The starting design is an antibody Fv that sits across a Rho termination factor N-terminal domain-containing protein from Staphylococcus, touching it with both chains. Every structure and binding outcome here is computed, and none is measured.

Target: MTLYKVEVQFLDGQDDNHLYKIGDIYPRVGIKPTQKRIEELSSDNNRRNVVAISKLDLNKLKLSELRELAEQRGIDDVSTRKKVDLIEALEGAK

Starting design: VH: EVQLVQSGAEVKKPGESLKISCKGSGYDFELWAIGWVRQMPGKGLEWMGMIDPDIDKTYYSEKFKVQVTISADKSISTAYLQWSSLKASDTAMYYCARADVFRSGEIDYWGQGTLVTVSS VL: DIVMTQTPLSLSVTPGQPASISCRSSQSLTFGDGLNVLHWYLQKPGQSPQLLIYENSKLESGVPDRFSGSGSGTDFTLKISRVEAEDVGVYYCMQSLRRPKTFGQGTKVEIK

This is the structural model for those sequences.
Amino acid sequence: MTLYKVEVQFLDGQDDNHLYKIGDIYPRVGIKPTQKRIEELSSDNNRRNVVAISKLDLNKLKLSELRELAEQRGIDDVSTRKKVDLIEALEGAK
Amino acid sequence: EVQLVQSGAEVKKPGESLKISCKGSGYDFELWAIGWVRQMPGKGLEWMGMIDPDIDKTYYSEKFKVQVTISADKSISTAYLQWSSLKASDTAMYYCARADVFRSGEIDYWGQGTLVTVSS
Amino acid sequence: DIVMTQTPLSLSVTPGQPASISCRSSQSLTFGDGLNVLHWYLQKPGQSPQLLIYENSKLESGVPDRFSGSGSGTDFTLKISRVEAEDVGVYYCMQSLRRPKTFGQGTKVEIK
Repeated sequence: MTLYKVEVQFLDGQDDNHLYKIGDIYPRVGIKPTQKRIEELSSDNNRRNVVAISKLDLNKLKLSELRELAEQRGIDDVSTRKKVDLIEALEGAK
Repeated sequence: EVQLVQSGAEVKKPGESLKISCKGSGYDFELWAIGWVRQMPGKGLEWMGMIDPDIDKTYYSEKFKVQVTISADKSISTAYLQWSSLKASDTAMYYCARADVFRSGEIDYWGQGTLVTVSS
Repeated sequence: DIVMTQTPLSLSVTPGQPASISCRSSQSLTFGDGLNVLHWYLQKPGQSPQLLIYENSKLESGVPDRFSGSGSGTDFTLKISRVEAEDVGVYYCMQSLRRPKTFGQGTKVEIK
């Protein structure tokens, strides 16, 4: 699953009005957005002409950043995993 | 250019079934929810529920949850409101309305309304 | 359910004079960094409702700037700086923060 960085604050009407703040990770754990939803949120083709999310390139994160993100998303043993393993776990999350 | 066109007025008897429609045009139907709002004669607005065609998920106000069925056919950009057994108390104006699912959930466009009259 | 209470329920206004409508909610509608999840609608006689103001303070496209919204938390106000004949009808506030979405009882505005 591709992860995204939130670029503007929004309420997700498909997720019971969950509030995303700038810098949050989209989608939150347990949410499986459709491709059409991702396209809507990642483009300016919406009512507000606003790009709300952008693709997060996990390969560009430092190991410490990956560990913090993995811990926030409920991945175990973050301090003992290598960068490749953290990325696989983050992208494999449901 | 956004339009929501509802099916015409209905005169029915108690116990009859009914399905009314709301056809959206001028926008990408799957990017917006369609809600249904009841207005009883001389009364205010009541939100009944909505459907999100992108995820095929329907939400109901508890008051209406077992009384109506909300559905959509995205291949023809149409939402539906359906009763299996009408009551005289269902006499009202019914609006479909386009709802945002991206920011704050406001309703921005409304259909012309469908008047449903249920009398013996 | 979030209860929305409008005052007054009826308002008679001389053309060209200001009007003000209050909407109170049973729970705060201010969320995040000041997002007010409260909207205003006008239903003119014989017509469908139309959106006037969304998120308390943002005018919908085509709505004259004599309409404005203010407030936060549980207290919100719609103001019309100069009422015109075309402004007659019933005004509703609506919250969409929590399902079910709920409307106020409506405020009937008439010209006197």

Binder residues carry H: (heavy) or L: (light), target residues have no prefix, and numbering is sequential along each chain. The third heavy loop makes backbone hydrogen bonds to Leu11 and Gly13 and covers a nonpolar patch around Phe10 and Leu41. Acidic binder residues meet Lys36, Arg47 and Arg48, while the first light loop lies against Leu11 and Leu19. Each mutant is built on and compared with the current lead, initially this design.

H:Asp54Ser shortens a residue that hydrogen-bonds to Gln14 and Thr34. The mutant is predicted to underperform the current lead. It cannot be placed reliably on the target, but serine may lack the reach and charge that suit this polar site.

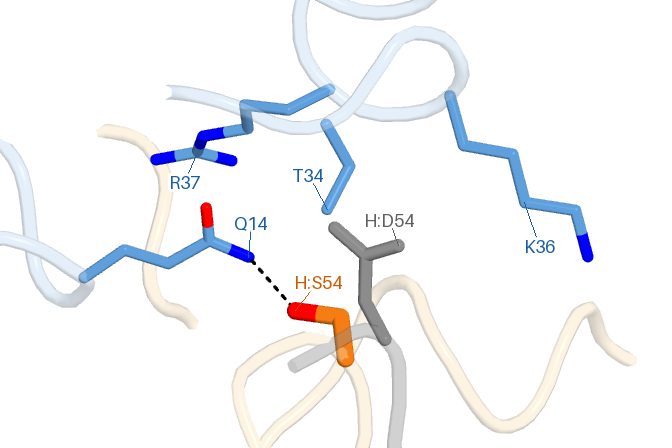
H:Asp54Ser near Gln14, Thr34 and Arg37, with the old side chain gray, the new one orange and target residues blue. The close-ups each come from a single predicted structure, whose polar contacts are dashed; only those that persist from model to model count as bonds in the text.

L:Phe31Leu replaces a ring resting on Leu11 and Leu19. The mutant roughly keeps its predicted affinity. Leucine touches the same residues and also Gln9, suggesting that a nonpolar side chain suffices without being aromatic. Neutral changes like this are not carried forward.

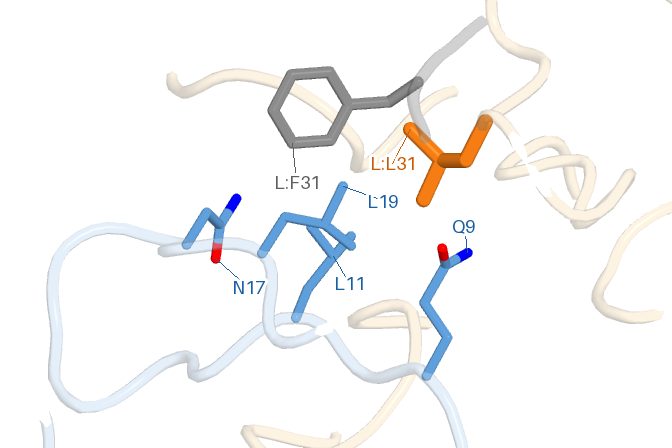
L:Phe31Leu beside Gln9, Leu11 and Leu19.

H:Trp32Tyr + L:Leu35Gln alters residues lying against Arg47 and Leu11, respectively. With both changes, computed affinity falls. No dependable placement emerges. A polar amide may suit Leu11 poorly, but this mutant cannot separate the two changes.

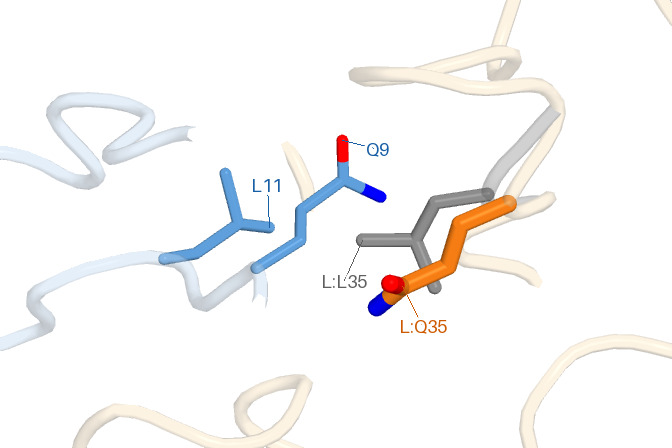
L:Leu35Gln near Gln9 and Leu11, overlaid on the current lead's pose.

L:Asp33Lys reverses the charge of a residue linked to Gln9 by a backbone hydrogen bond. The mutant shows essentially unchanged predicted binding. The bond persists, probably because it does not depend on this side chain.

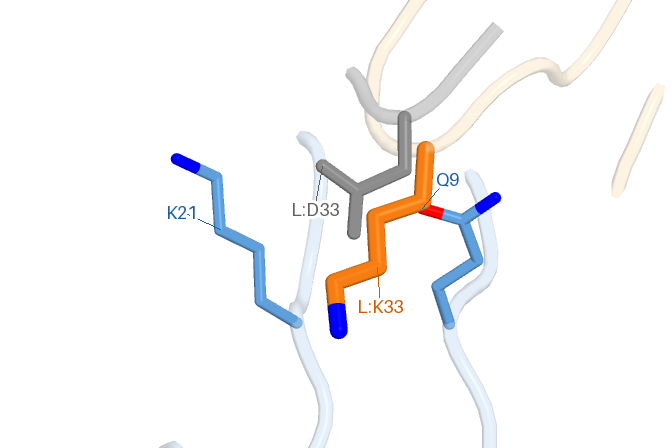
L:Asp33Lys with Gln9 and Lys21.

L:Arg99His replaces the salt-bridge partner of Asp16. The prediction classes this mutant as affinity-neutral. Histidine only grazes Asp16 and Asn17, while H:Asp100 gains a salt bridge to Arg48. The original bridge may contribute little, or its loss may be offset.

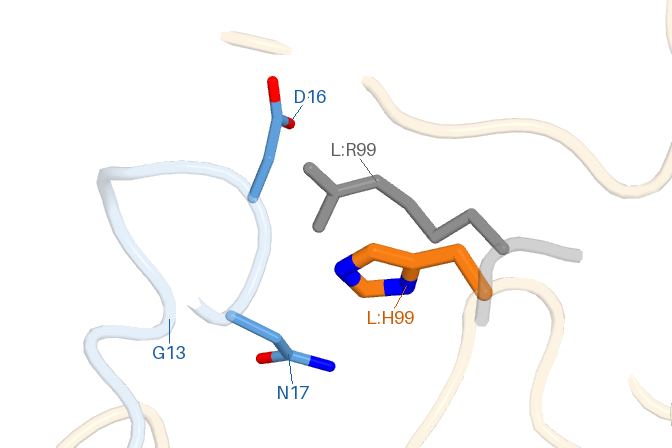
L:Arg99His near Gly13, Asp16 and Asn17.

H:Phe102Pro removes a ring that contacts Phe10, Leu41, Asn46 and Ala52. The predicted effect on binding is favorable, and the mutant becomes the current lead. Proline rests against Arg37, and new salt bridges join H:Asp54 to Arg37, H:Asp100 to Arg48 and H:Arg103 to Glu40. Proline restricts the backbone and takes less room, which may let the loop and its charged neighbors settle more favorably.

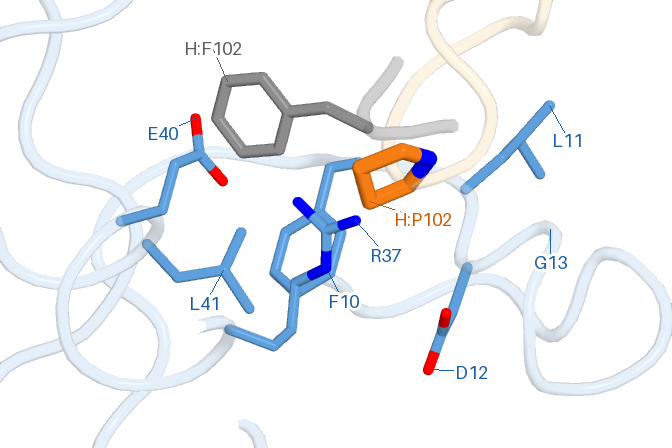
H:Phe102Pro among Phe10, Arg37, Glu40 and Leu41.

H:Asp52Tyr + H:Val101Thr changes a hydrogen-bond partner of Gln14 and a residue that lies on Gly13 and pairs with its backbone. The mutant is predicted to underperform the current lead by a wide margin. Its binding position is uncertain. Tyrosine may crowd Gln14, or threonine may bury an unpaired hydroxyl, and neither can be singled out.

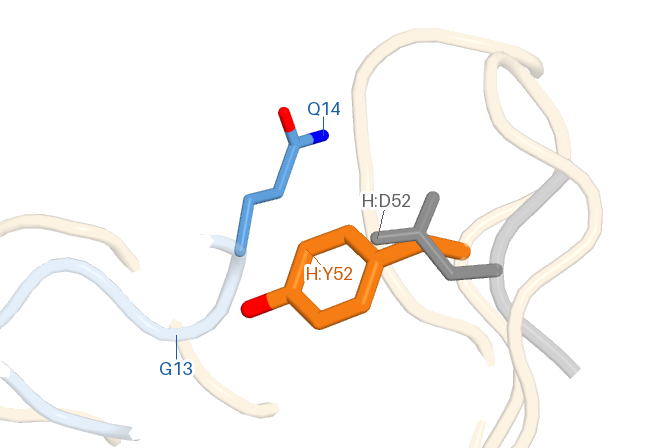
H:Asp52Tyr beside Gly13 and Gln14.

L:Asp33Leu puts a nonpolar residue at the backbone link to Gln9. The mutant keeps about the same computed affinity. The hydrogen bond again survives, so charge appears unnecessary here.

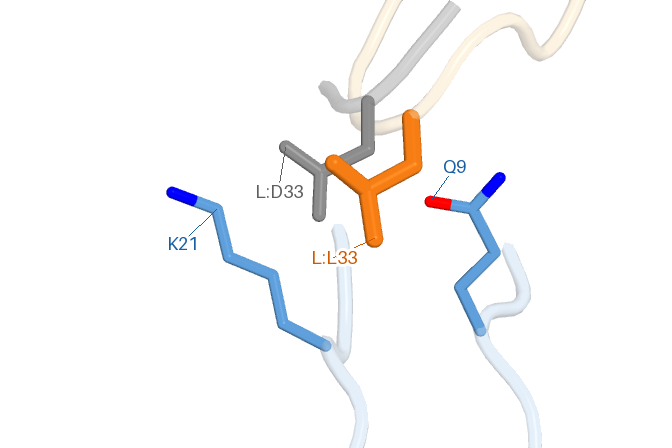
L:Asp33Leu with Gln9 and Lys21.

L:Glu55Tyr replaces a carboxylate that forms a salt bridge with Arg48. With this change, predicted affinity falls. Tyrosine hydrogen-bonds to Arg48 and lies against it, but L:Tyr54 loses its own contact there, and the first light loop loses contacts with Gln9 and Leu11. A bulky neutral ring seems a poor substitute for the charge pair.

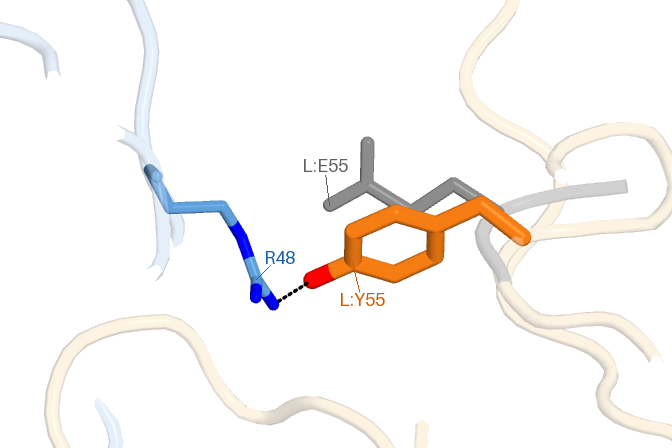
L:Glu55Tyr next to Arg48.

H:Asp28Ser + H:Leu31Glu alters a salt-bridge partner of Lys36 and a leucine lying along the target helix at Lys36, Arg37 and Glu40. The mutant shows far poorer predicted binding, with no trustworthy placement. Losing the charge pair and bringing a carboxylate near Glu40 are both plausible causes.

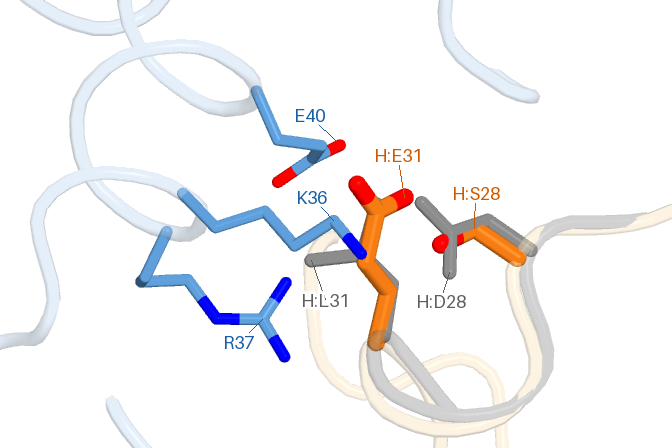
H:Asp28Ser + H:Leu31Glu near Lys36, Arg37 and Glu40, overlaid on the current lead's pose.

H:Arg103Phe replaces an arginine that pairs with Glu40 but also presses against the similarly charged Arg48. The prediction classes this mutant as affinity-enhancing, and it becomes the current lead. The ring contacts Phe10, Asn46, Arg48 and Ala52, and the backbones of H:Pro102 and H:Phe103 hydrogen-bond to that of Leu11. The gain probably comes from relieving repulsion and refilling much of the patch that H:Phe102 once covered.

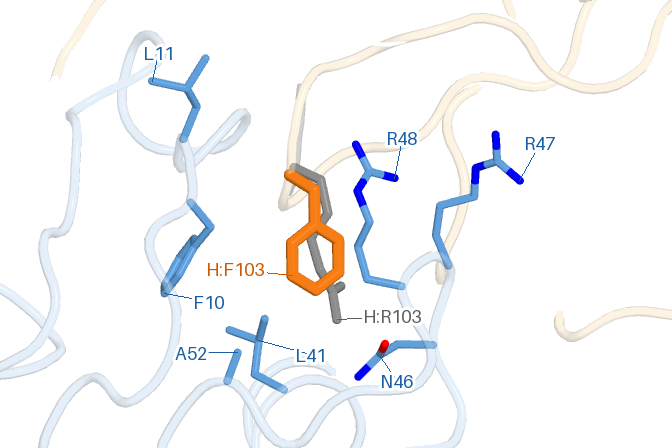
H:Arg103Phe among Phe10, Leu11, Asn46, Arg48 and Ala52.

L:Asp33His places an imidazole at the position bonded to Gln9. The computed effect on binding is neutral. That backbone bond remains, and the one between H:Pro102 and Leu11 disappears at no evident cost.

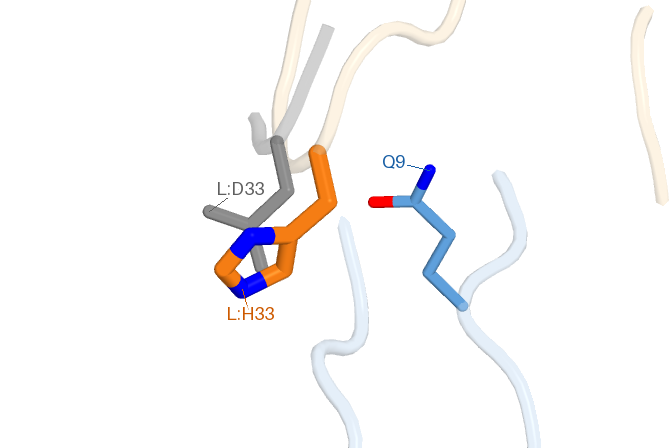
L:Asp33His beside Gln9.

H:Trp32Tyr, now alone, shrinks the ring lying against Arg47. The mutant is predicted to match the current lead. Tyrosine preserves the contact, so either aromatic face seems adequate for the arginine. This points to L:Leu35Gln as the likelier liability in the earlier pair, although the lead has changed since.

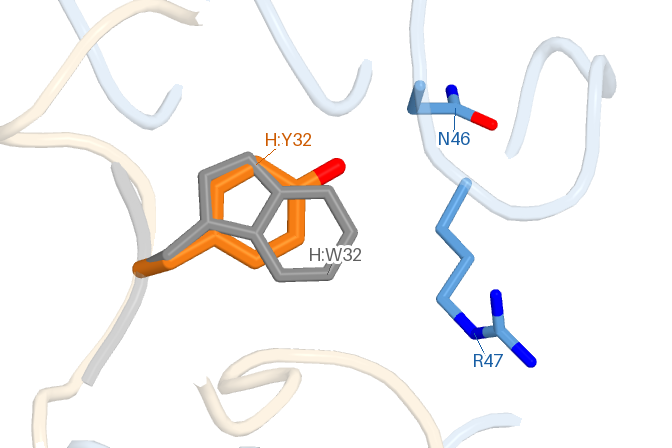
H:Trp32Tyr with Asn46 and Arg47.

H:Ile55Asn swaps a nonpolar residue resting on Gln14 for a polar one. The mutant roughly keeps its modelled affinity. Asparagine hardly reaches Gln14, suggesting that the isoleucine contact adds little.

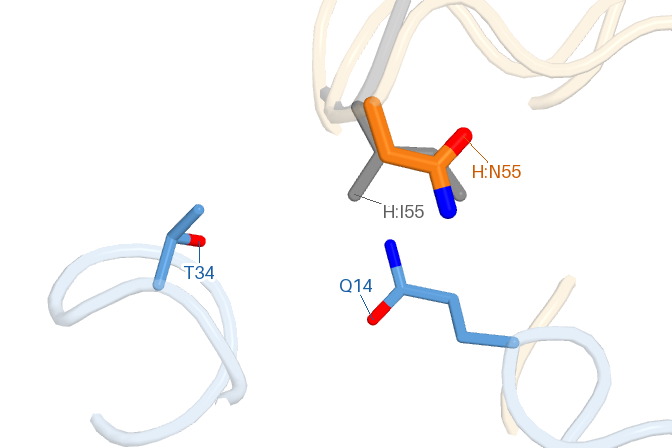
H:Ile55Asn near Gln14 and Thr34.

H:Ile55Phe + H:Asp100Thr changes that same neighbor of Gln14 and an aspartate that touches Arg47 and pairs with Arg48. Predicted affinity rises, and both changes enter the current lead. Phenylalanine lies against Gln14, and threonine stays on Arg47 without the salt bridge. Elsewhere, H:Phe103 trades Phe10 for Leu41, and L:Arg99 hydrogen-bonds to the Gly13 backbone. The ring may cover Gln14 better, and other acids around Arg48 may make the aspartate dispensable, but neither change can be credited alone.

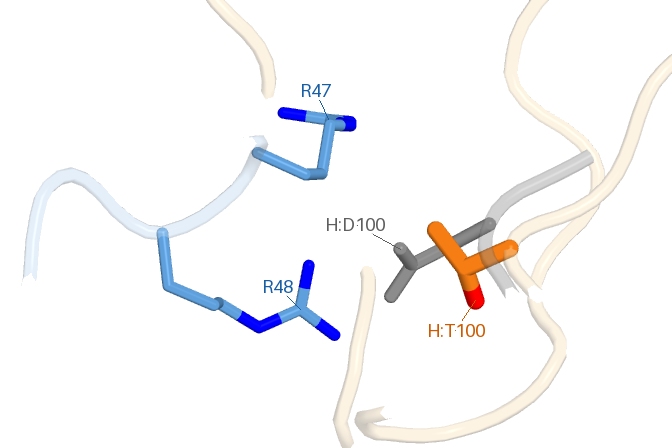
H:Asp100Thr beside Arg47 and Arg48.

L:Asp33Arg brings a long, positive side chain to the Gln9 contact. The mutant shows about the same predicted binding. The backbone bond holds, as with lysine, leucine and histidine, so side-chain identity appears to matter little.

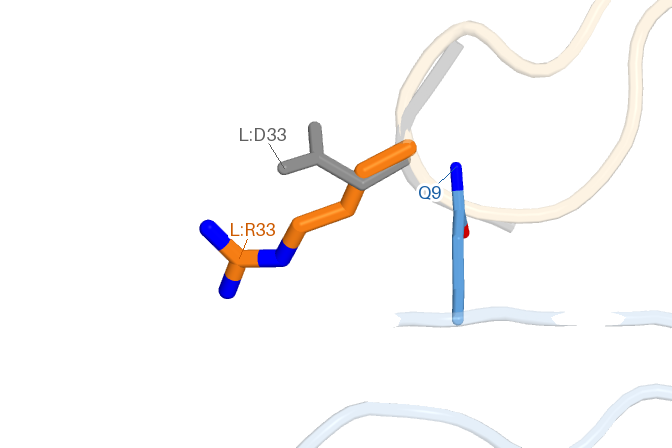
L:Asp33Arg next to Gln9.

L:Tyr54Trp enlarges a framework ring that rests on Arg48. The prediction classes this mutant as affinity-reducing. Tryptophan still touches Arg48, but heavy-chain packing rearranges, with losses for H:Asp28 on Lys36, H:Leu31 on Arg37 and H:Val101 on Gln14. The larger ring may shift how the whole target sits.

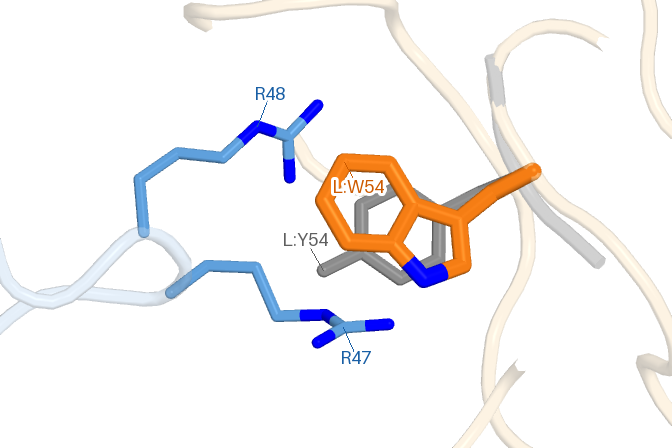
L:Tyr54Trp with Arg47 and Arg48.

H:Phe103Val + L:Val37Ile shrinks the residue contacting Leu41, Asn46, Arg47 and Arg48 and enlarges one touching Leu11. The predicted effect on binding is strongly detrimental, and the complex cannot be modelled with confidence. Valine probably leaves the patch underfilled, though crowding by isoleucine cannot be excluded.

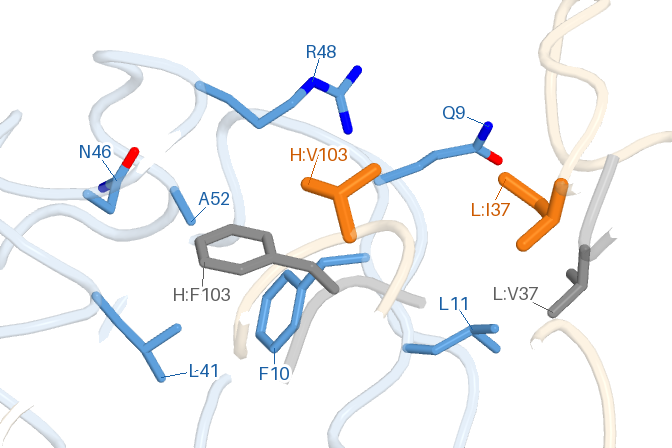
H:Phe103Val + L:Val37Ile among Phe10, Leu11, Leu41, Asn46 and Arg48.

The best design overall carries H:Ile55Phe + H:Asp100Thr + H:Phe102Pro + H:Arg103Phe. It is predicted to bind far better than the start, through a confidently modelled interface.

Final design: VH: EVQLVQSGAEVKKPGESLKISCKGSGYDFELWAIGWVRQMPGKGLEWMGMIDPDFDKTYYSEKFKVQVTISADKSISTAYLQWSSLKASDTAMYYCARATVPFSGEIDYWGQGTLVTVSS VL: DIVMTQTPLSLSVTPGQPASISCRSSQSLTFGDGLNVLHWYLQKPGQSPQLLIYENSKLESGVPDRFSGSGSGTDFTLKISRVEAEDVGVYYCMQSLRRPKTFGQGTKVEIK

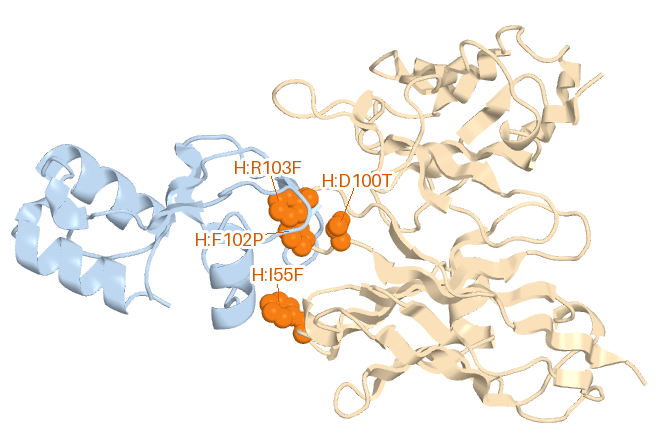
The final complex, with the target pale blue, the binder pale orange and side chains that differ from the start as orange spheres.

For this target, the predictions favor a third heavy loop that pairs with the backbone of Leu11 and Gly13, with proline at H:102 and a large nonpolar ring at H:103 between Leu41 and Arg48. They also favor phenylalanine at H:55 together with threonine at H:100. Around this center, the preferred design sets acids against the target's basic residues: H:Asp28 and H:Glu30 at Lys36, H:Asp54 at Arg37, and H:Glu106, H:Asp108, L:Glu55 and L:Glu60 around Arg47 and Arg48. Single changes support the need for an acid at H:54 and L:55. L:33 accepts varied side chains, and L:31, L:99 and H:32 tolerate the replacements tried.

The predictions disfavor arginine at H:103, serine at H:54, tyrosine at L:55 and tryptophan at L:54. With less certainty, because the evidence comes from paired changes, they favor retaining H:Asp28 and H:Asp52, keeping H:31, H:101 and L:35 nonpolar, and neither shrinking H:103 nor enlarging L:37.